The target was a beta-lactamase hydrolase-like protein from Hyphomicrobiales, possibly a single domain of the full protein. The binding site was largely helical, running from D16 to A25 and taking in L51, Q54 and L55, with W9 on a strand and loop residues such as M1 and I27 alongside.

Target sequence: MKQVTDKLWISGQPTDADLAVAAQAGIRRIINNRPENEEPTQPGMAEAAALAGQLGMDFVNVPVTPGRYTLEAVRAFQKAFAEAQGPVLAHCKGGTRSLTLWAIGEVLDGRMKLTDIDALGERLGTNLAGAKDWLRTNS

The binder was a 117-residue nanobody, numbered here sequentially along its chain rather than by an antibody convention.

Starting sequence: EVQLVESGGGLVQPGGSLRLSCAASGGTFSSTLWGWFRQAPGKEREFVAAILSSRGFTAYADSVKGRFTISADNSKNTAYLQMNSLKPEDTAVYYCAKLRGIFDFDWGQGTLVTVSS

Computed backbone of the complex, before any changes:
């Protein structure tokens, strides 16, 4: 798990143990950015939501197909993040989609510059070319 | 600072059983997350089992499900790993871990388990 801000962490697909770690560390909301049935071995959305609830965390789905970002998904991510009652863990398969959604929203809202995206990607070990491409095409 | 001490490792035949213990000192809360990990020679450390008693939660790696059981005794500040139906591939150094802070763990020194074929 990698820290993006004081309130936001990202990861790839968490295991059940990873969710327990998140809960004990003070995470209050899980944002899932994977579509249902993306891979045969991935947890179902209902199953993941039930486990998060058992561990005392909210669970919100904002599914995004790889490489297919939309303004609607960016704003849904921002809403889910802003409404959280505490720190958030956002995930997809590898963490890239989750970080991309957050980064796009930060640039759109003027809290981050487009030119800062490469430094963010380097800091977090994540390829954010998709965020730059989307912003250049859609802003 | 929490100190973790594993015990109960040793040499065992395939199909045998061992029970590992992990005693924590400097910690008094039973609500924290305990984990067991293992590292075979030349391999990365891998997850084995976890328990968070305050939430009725346990988790196991697929390779050990049905054979291993994690438990904790809050009054003794101790976690256990019961290992049954041991296989040669279970040979590893076993580490216990306890969550210390945000995504950070205290680790024990490890205890060696050898399952001879």
């Amino acid at each position: 798990m990698k820290q993006v801000t004081d309130k936001l962490w990202i990861s790839g697909q968490p295991t059940d143990a990873d969710l327990a770690v998140a809960a004990q560390a003070g995470i209050r909301r899980i944002i899932n950015n994977r579509p249902e049935n993306e891979e045969p071995t991935q947890p179902g959305m209902a199953e993941a939501a039930a486990l998060a609830g058992q561990l005392g965390m909210d669970f919100v789905n904002v599914p995004v197909t790889p490489g297919r970002y939309t303004l609607e998904a960016v704003r849904a991510f921002q809403k889910a993040f802003a409404e959280a009652q505490g720190p958030v863990l956002a995930h997809c398969k590898g963490g890239t989609r989750s970080l991309t959604l957050w980064a796009i929203g930060e640039v759109l809202d003027g809290r981050m510059k487009l030119t800062d995206i490469d430094a963010l990607g380097e800091r977090l070990g994540t390829n954010l070319a998709g965020a730059k491409d989307w912003l250049r095409t859609n802003s | 600072e929490v100190q973790l001490v594993e015990s109960g490792g040793g040499l065992v035949q395939p199909g045998g059983s061992l029970r590992l213990s992990c005693a924590a000192s400097g910690g008094t809360f039973s609500s924290t997350l305990w984990g067991w990990f293992r590292q075979a020679p030349g391999k990365e450390r891998e997850f084995v089992a976890a328990i968070l008693s305050s939430r009725g939660f346990t988790a196991y790696a697929d390779s050990v499900k049905g054979r291993f059981t994690i438990s904790a005794d809050n009054s003794k500040n101790t976690a256990y790993l019961q290992m049954n139906s041991l296989k040669p591939e279970d040979t590893a150094v076993y580490y216990c871990a306890k969550l210390r802070g945000i995504f950070d763990f205290d680790w024990g020194q490890g205890t060696l388990v050898t399952v001879s074929s």

All structures and effects on binding were computed rather than measured. Each candidate carried a mutation in the binder and was compared with the template, the best design up to that point.

The first candidate carried L33->T in CDR1, where the leucine rested against target A20 and V21. Introduced into the template, this mutation produced a large loss in predicted binding, and the complex could not be modelled reliably. A shorter, more polar side chain probably covered these nonpolar residues poorly.

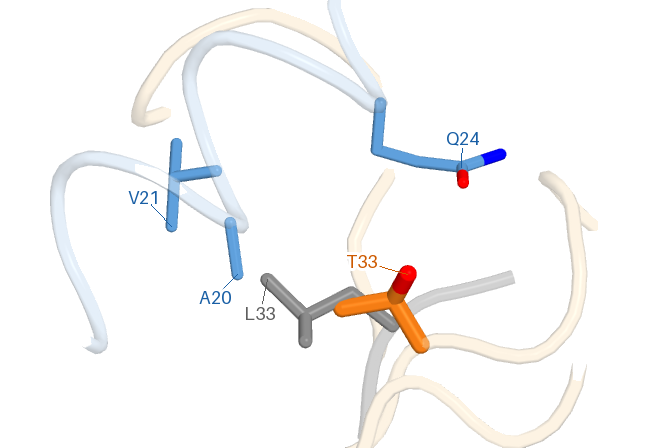
L33->T beside target A20, V21 and Q24, with the variant overlaid on the earlier pose (old side chain gray, new side chain orange, target residues blue). The close-ups each come from a single predicted structure, whose polar contacts are dashed; some don't hold up in repeat predictions, and the text doesn't count them.

Also in CDR1, S31->N replaced a serine whose backbone hydrogen-bonded to target Q24. In this variant, the binder's predicted hold was weaker. No dependable binding geometry emerged, so poor accommodation of the larger side chain was only a tentative explanation.

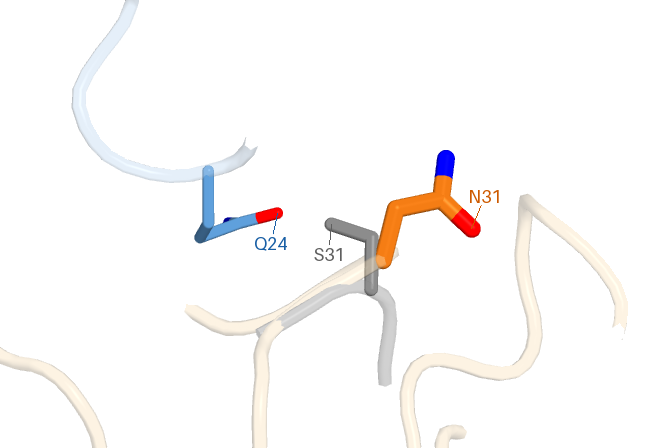
S31->N beside target Q24.

L33->H put an imidazole ring in place of the leucine contacting target A20 and V21. In a word, the prediction was worse, and by a wide margin. The binder's placement again became uncertain. Together with the threonine result, this suggested that the patch favored an aliphatic partner and could not satisfy a buried polar group.

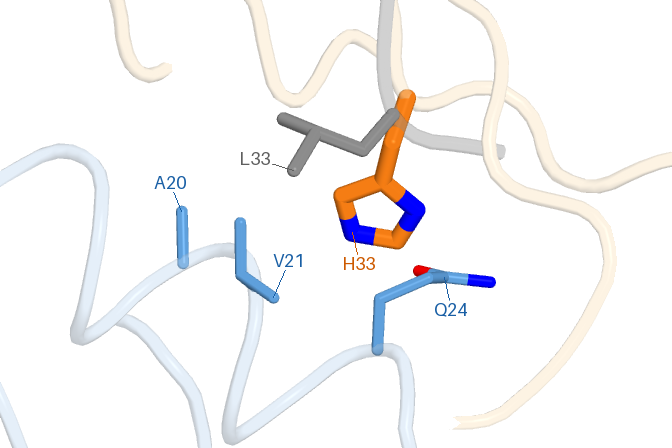
L33->H beside target A20, V21 and Q24, with the variant overlaid on the earlier pose.

In CDR2, A59->G removed a methyl group from a residue that only grazed target D16 and A17. The mutation was judged likely to be detrimental to binding. The glycine made no persistent contact, and a new hydrogen bond from binder R55 to the backbone of target L55 did not compensate. The alanine may have helped through its marginal contact or by restraining the backbone.

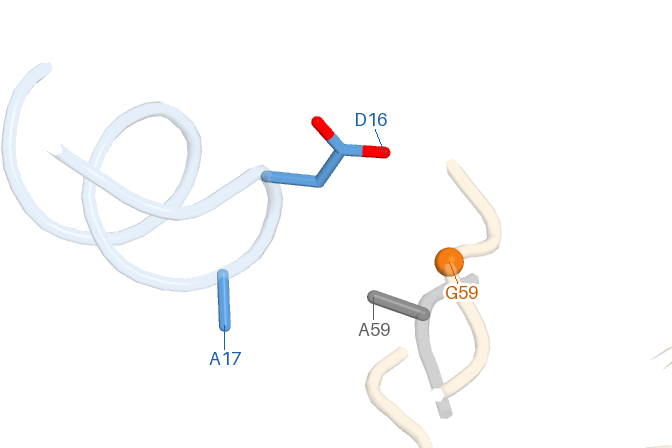
A59->G beside target D16 and A17.

S31->H substituted another residue for the serine whose backbone bonded to target Q24. Introduced into the template, it lowered predicted binding. The histidine kept that hydrogen bond, so the contacts did not explain the loss, although a preference for a small side chain would fit both substitutions.

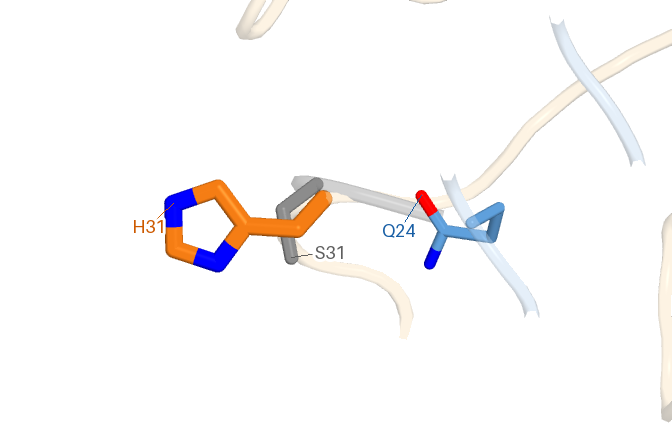
S31->H beside target Q24.

In CDR3, I102->M changed an isoleucine that lay against target W9. The variant's modelled hold on the target was stronger, and it became the template. Methionine retained the W9 contact and also reached A25. Its longer, unbranched side chain probably adapted better to the nonpolar surface between strand and helix.

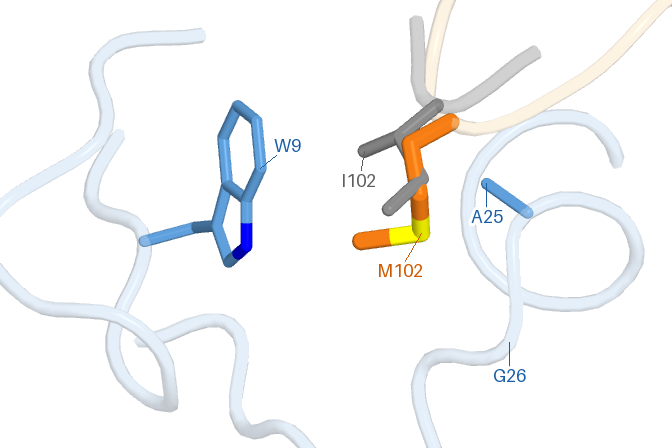
I102->M beside target W9, A25 and G26.

F105->V shortened a CDR3 residue whose ring met target V21. The predicted outcome was much worse, with no trustworthy model of the complex. Valine may have been too small to reach V21, or to support the loop as the ring had.

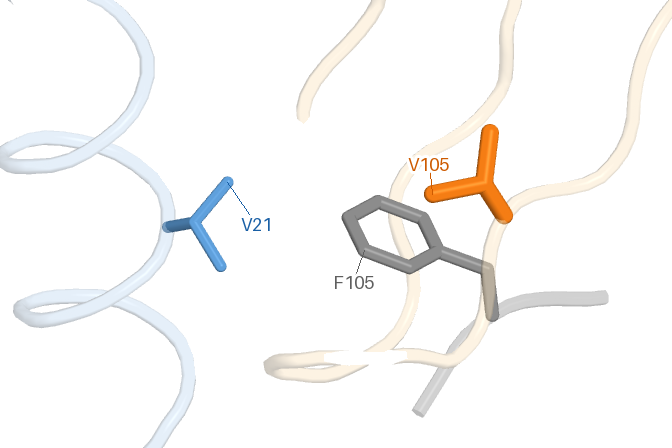
F105->V beside target V21.

L99->R introduced a positive charge into CDR3, replacing a leucine in contact with target Q24. It was expected to be strongly detrimental to binding, and the binder's position could no longer be assigned with confidence. A long, charged side chain was probably hard to accommodate against this uncharged, alanine-rich stretch of helix.

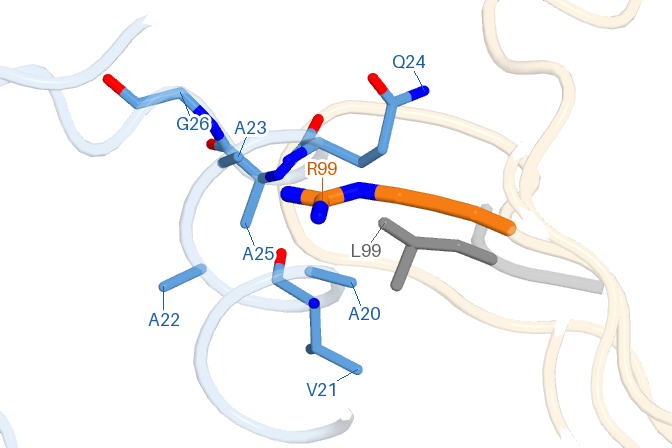
L99->R beside target residues A20 to G26, with the variant overlaid on the earlier pose.

F103->L exchanged a CDR3 ring that spanned target M1, W9, V21, A22 and A25. The mutation produced essentially no net change in predicted binding and was not retained. Leucine kept only the contacts with M1 and W9, suggesting that the ring's broad footprint overstated its contribution and that a smaller hydrophobic residue could serve.

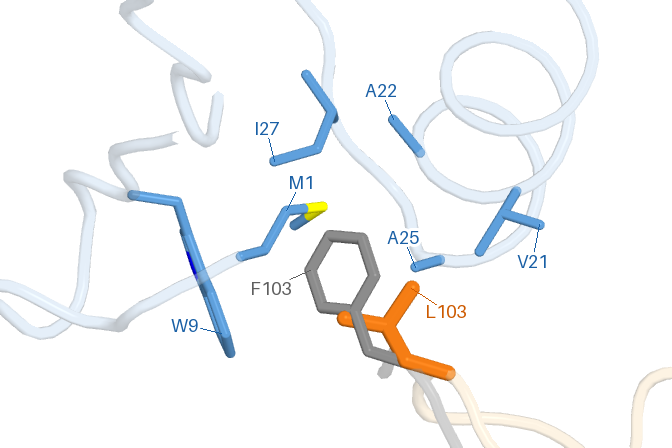
F103->L beside target M1, W9, V21, A22, A25 and I27.

S31->I was made in a template where the serine now only brushed target Q24. The variant's computed hold was weaker. Isoleucine found no lasting contact, although neighboring binder T32 gained a hydrogen bond to Q24. Amide, aromatic and aliphatic replacements had all fared worse than serine, pointing to size as a possible common cause.

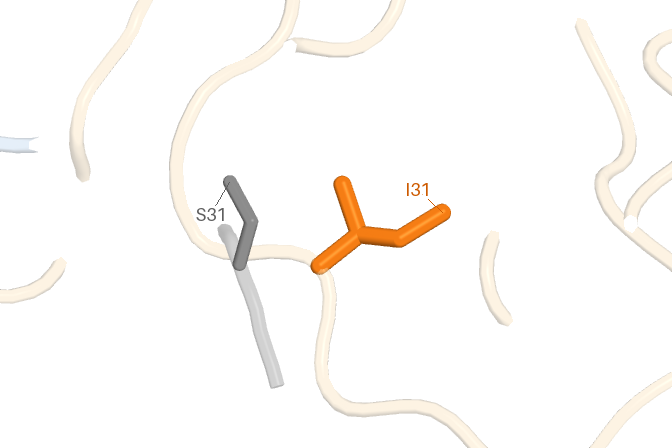
S31->I, with the old binder overlaid on the new pose and no target residue near enough to be drawn.

In CDR2, G56->N added a side chain to a glycine whose backbone hydrogen-bonded to target Q54. The prediction was better, and the mutation joined I102->M in the template. Asparagine made the same backbone bond, so no new contact accounted for the gain. It can adopt many of the turn geometries favored by glycine while being less flexible, and may have steadied the loop.

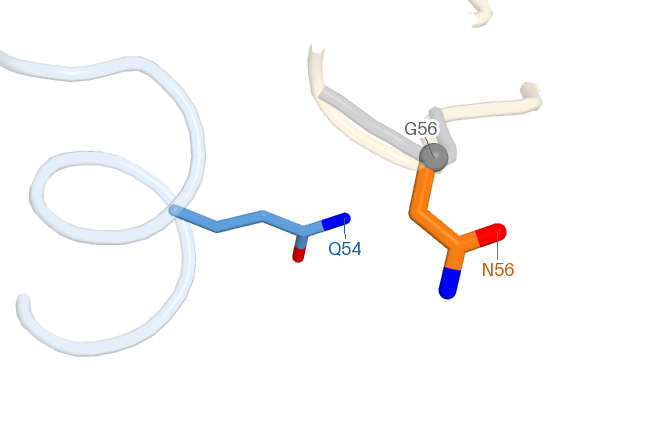
G56->N beside target Q54.

T32->S removed a methyl group from a CDR1 residue in marginal contact with target Q24. It was judged likely to be neutral for binding, and the template was kept. Serine made a similarly faint contact, implying that the methyl contributed little.

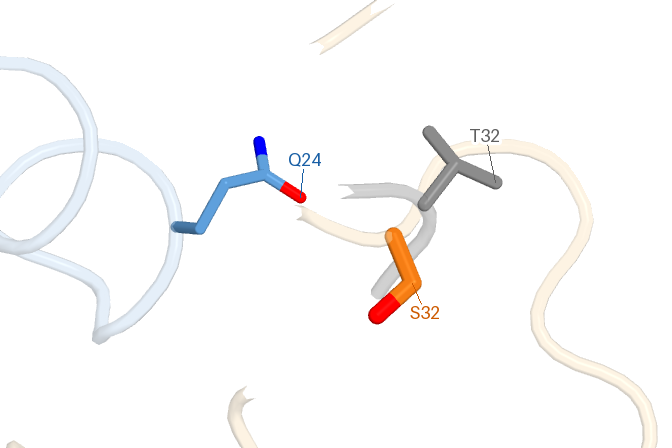
T32->S beside target Q24.

M102->L replaced the methionine lying across target W9 and A25. Introduced into the template, it produced a loss in predicted binding. Leucine held on to A25 but lost W9. Like the original isoleucine, it seemed too short or too branched to bridge them.

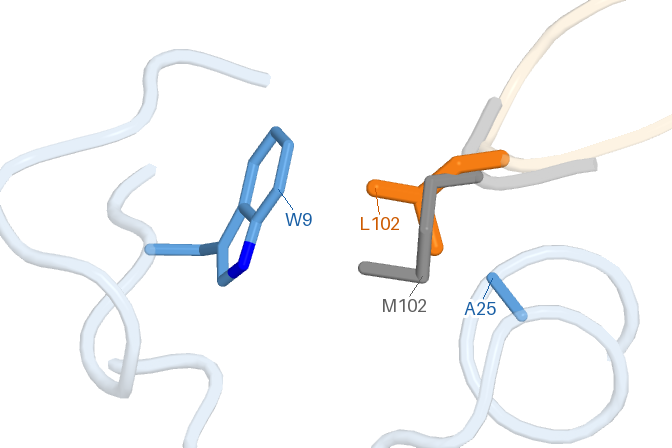
M102->L beside target W9 and A25.

L99->I moved the branch point of the side chain that contacted target Q24. In this variant the predicted hold was stronger, and the mutation was carried forward. Isoleucine lay against V21 instead, while binder M102 gained contacts with target M1, A22 and I27. Meanwhile, binder F103 withdrew from M1 and V21, and binder L52 from Q24. The gain probably reflected a repacking of CDR3 that seated the methionine more fully.

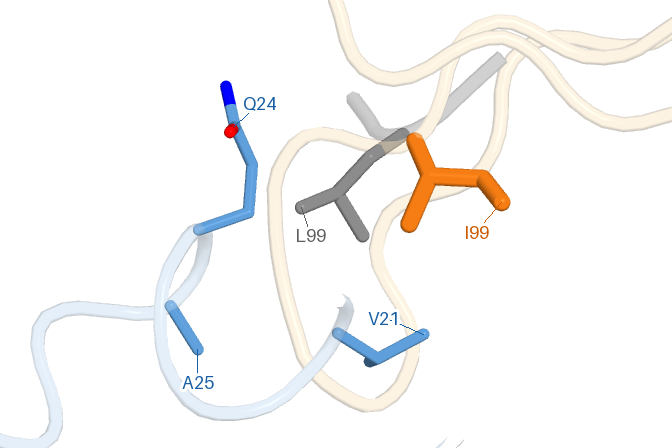
L99->I beside target V21, Q24 and A25.

S53->P constrained the CDR2 backbone at a residue with no regular target contact. The predicted effect was neutral, and the serine was kept. Proline also stayed clear of the target. The backbone hydrogen bond from binder S31 to target Q24 disappeared, suggesting that it was not essential.

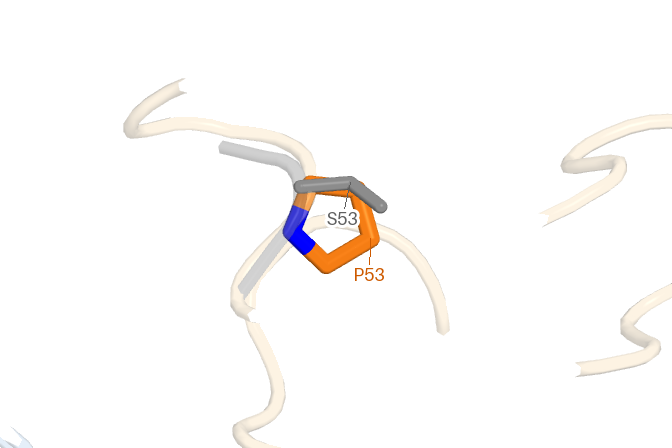
S53->P, with no target residue near enough to be drawn.

T32->S was tested again in the updated template, where the threonine had no consistent contact with the target. It was once more expected to be neutral for binding and was not adopted. Serine only skimmed target Q24, consistent with a peripheral role for this position.

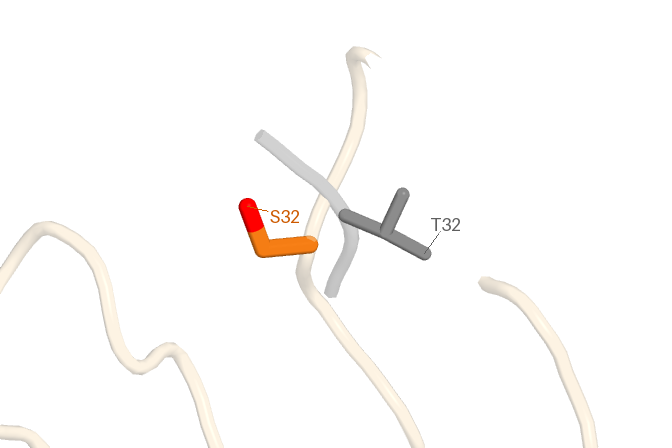
T32->S in the updated template, with no target residue near enough to be drawn.

G101->I placed a branched side chain on a CDR3 glycine that lightly touched target V21 and A25. The mutation produced a large loss in predicted binding and left no credible docked arrangement. Isoleucine may have collided with the helix, or prevented a backbone conformation that required glycine.

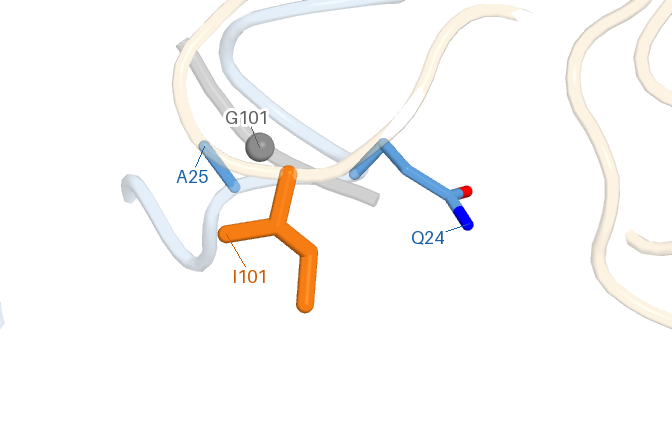
G101->I beside target Q24 and A25.

M102->L was also revisited, with the methionine now contacting target M1, W9, A22, A25 and I27. The variant's modelled hold was weaker, and methionine was retained. Leucine reached M1, W9 and A25 but not A22 or I27. Since W9 was kept this time, the common shortcoming of leucine appeared to be incomplete coverage of the patch rather than the loss of any particular contact.

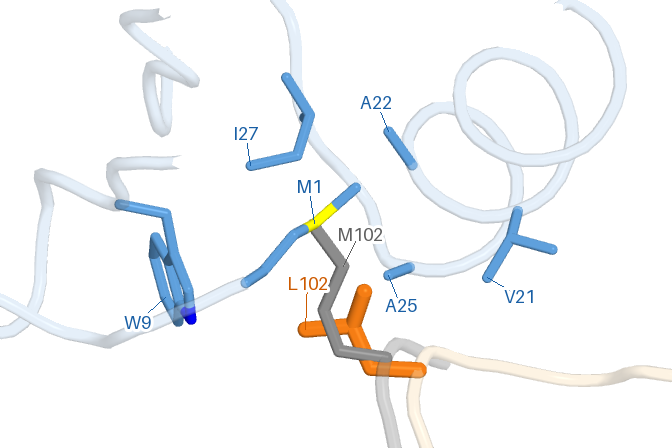
M102->L beside target M1, W9, V21, A22, A25 and I27.

The best design overall combined G56->N, L99->I and I102->M. It was predicted to bind far better than the starting nanobody, and its interface was modelled with confidence.

Final sequence: EVQLVESGGGLVQPGGSLRLSCAASGGTFSSTLWGWFRQAPGKEREFVAAILSSRNFTAYADSVKGRFTISADNSKNTAYLQMNSLKPEDTAVYYCAKIRGMFDFDWGQGTLVTVSS

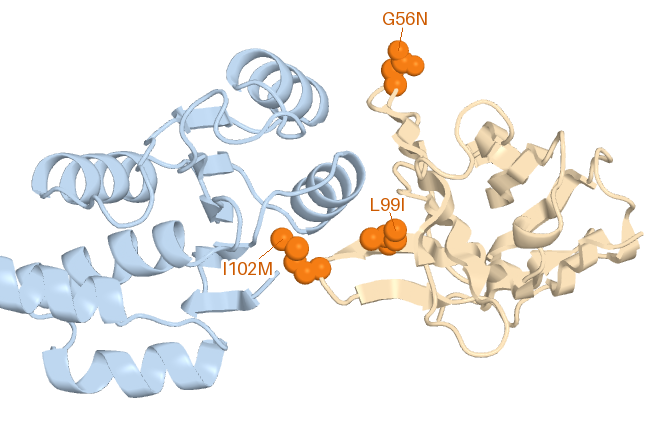
The final complex, with the target in pale blue, the binder in pale orange and the side chains that differ from the start as orange spheres.

Taken together, the predictions favored a binder that covered the target's nonpolar surface with closely fitting hydrophobic side chains. Binder L33 lay against target A20, V21 and Q24, and I99 against V21, where the starting F105 had also made contact. At position 102, long, flexible methionine spanned target M1, W9, A22, A25 and I27 and was preferred to either branched alternative. Position 103, beside W9, accepted phenylalanine or leucine in the template where this was tested.

Elsewhere, binder F57 covered target D16, A20, L51 and L55, framework F47 met A17, and R55 lay against L55, although none of these binder residues was varied. The backbones of binder R55 and N56 hydrogen-bonded to target Q54, with asparagine favored over glycine at 56, and the backbone of S31 bonded to Q24. Positions 32 and 53 tolerated the substitutions tried. The changes that the predictions disfavored were polar residues at 33, a positive charge at 99, added bulk at 31 or 101, and smaller side chains at 59 or 105.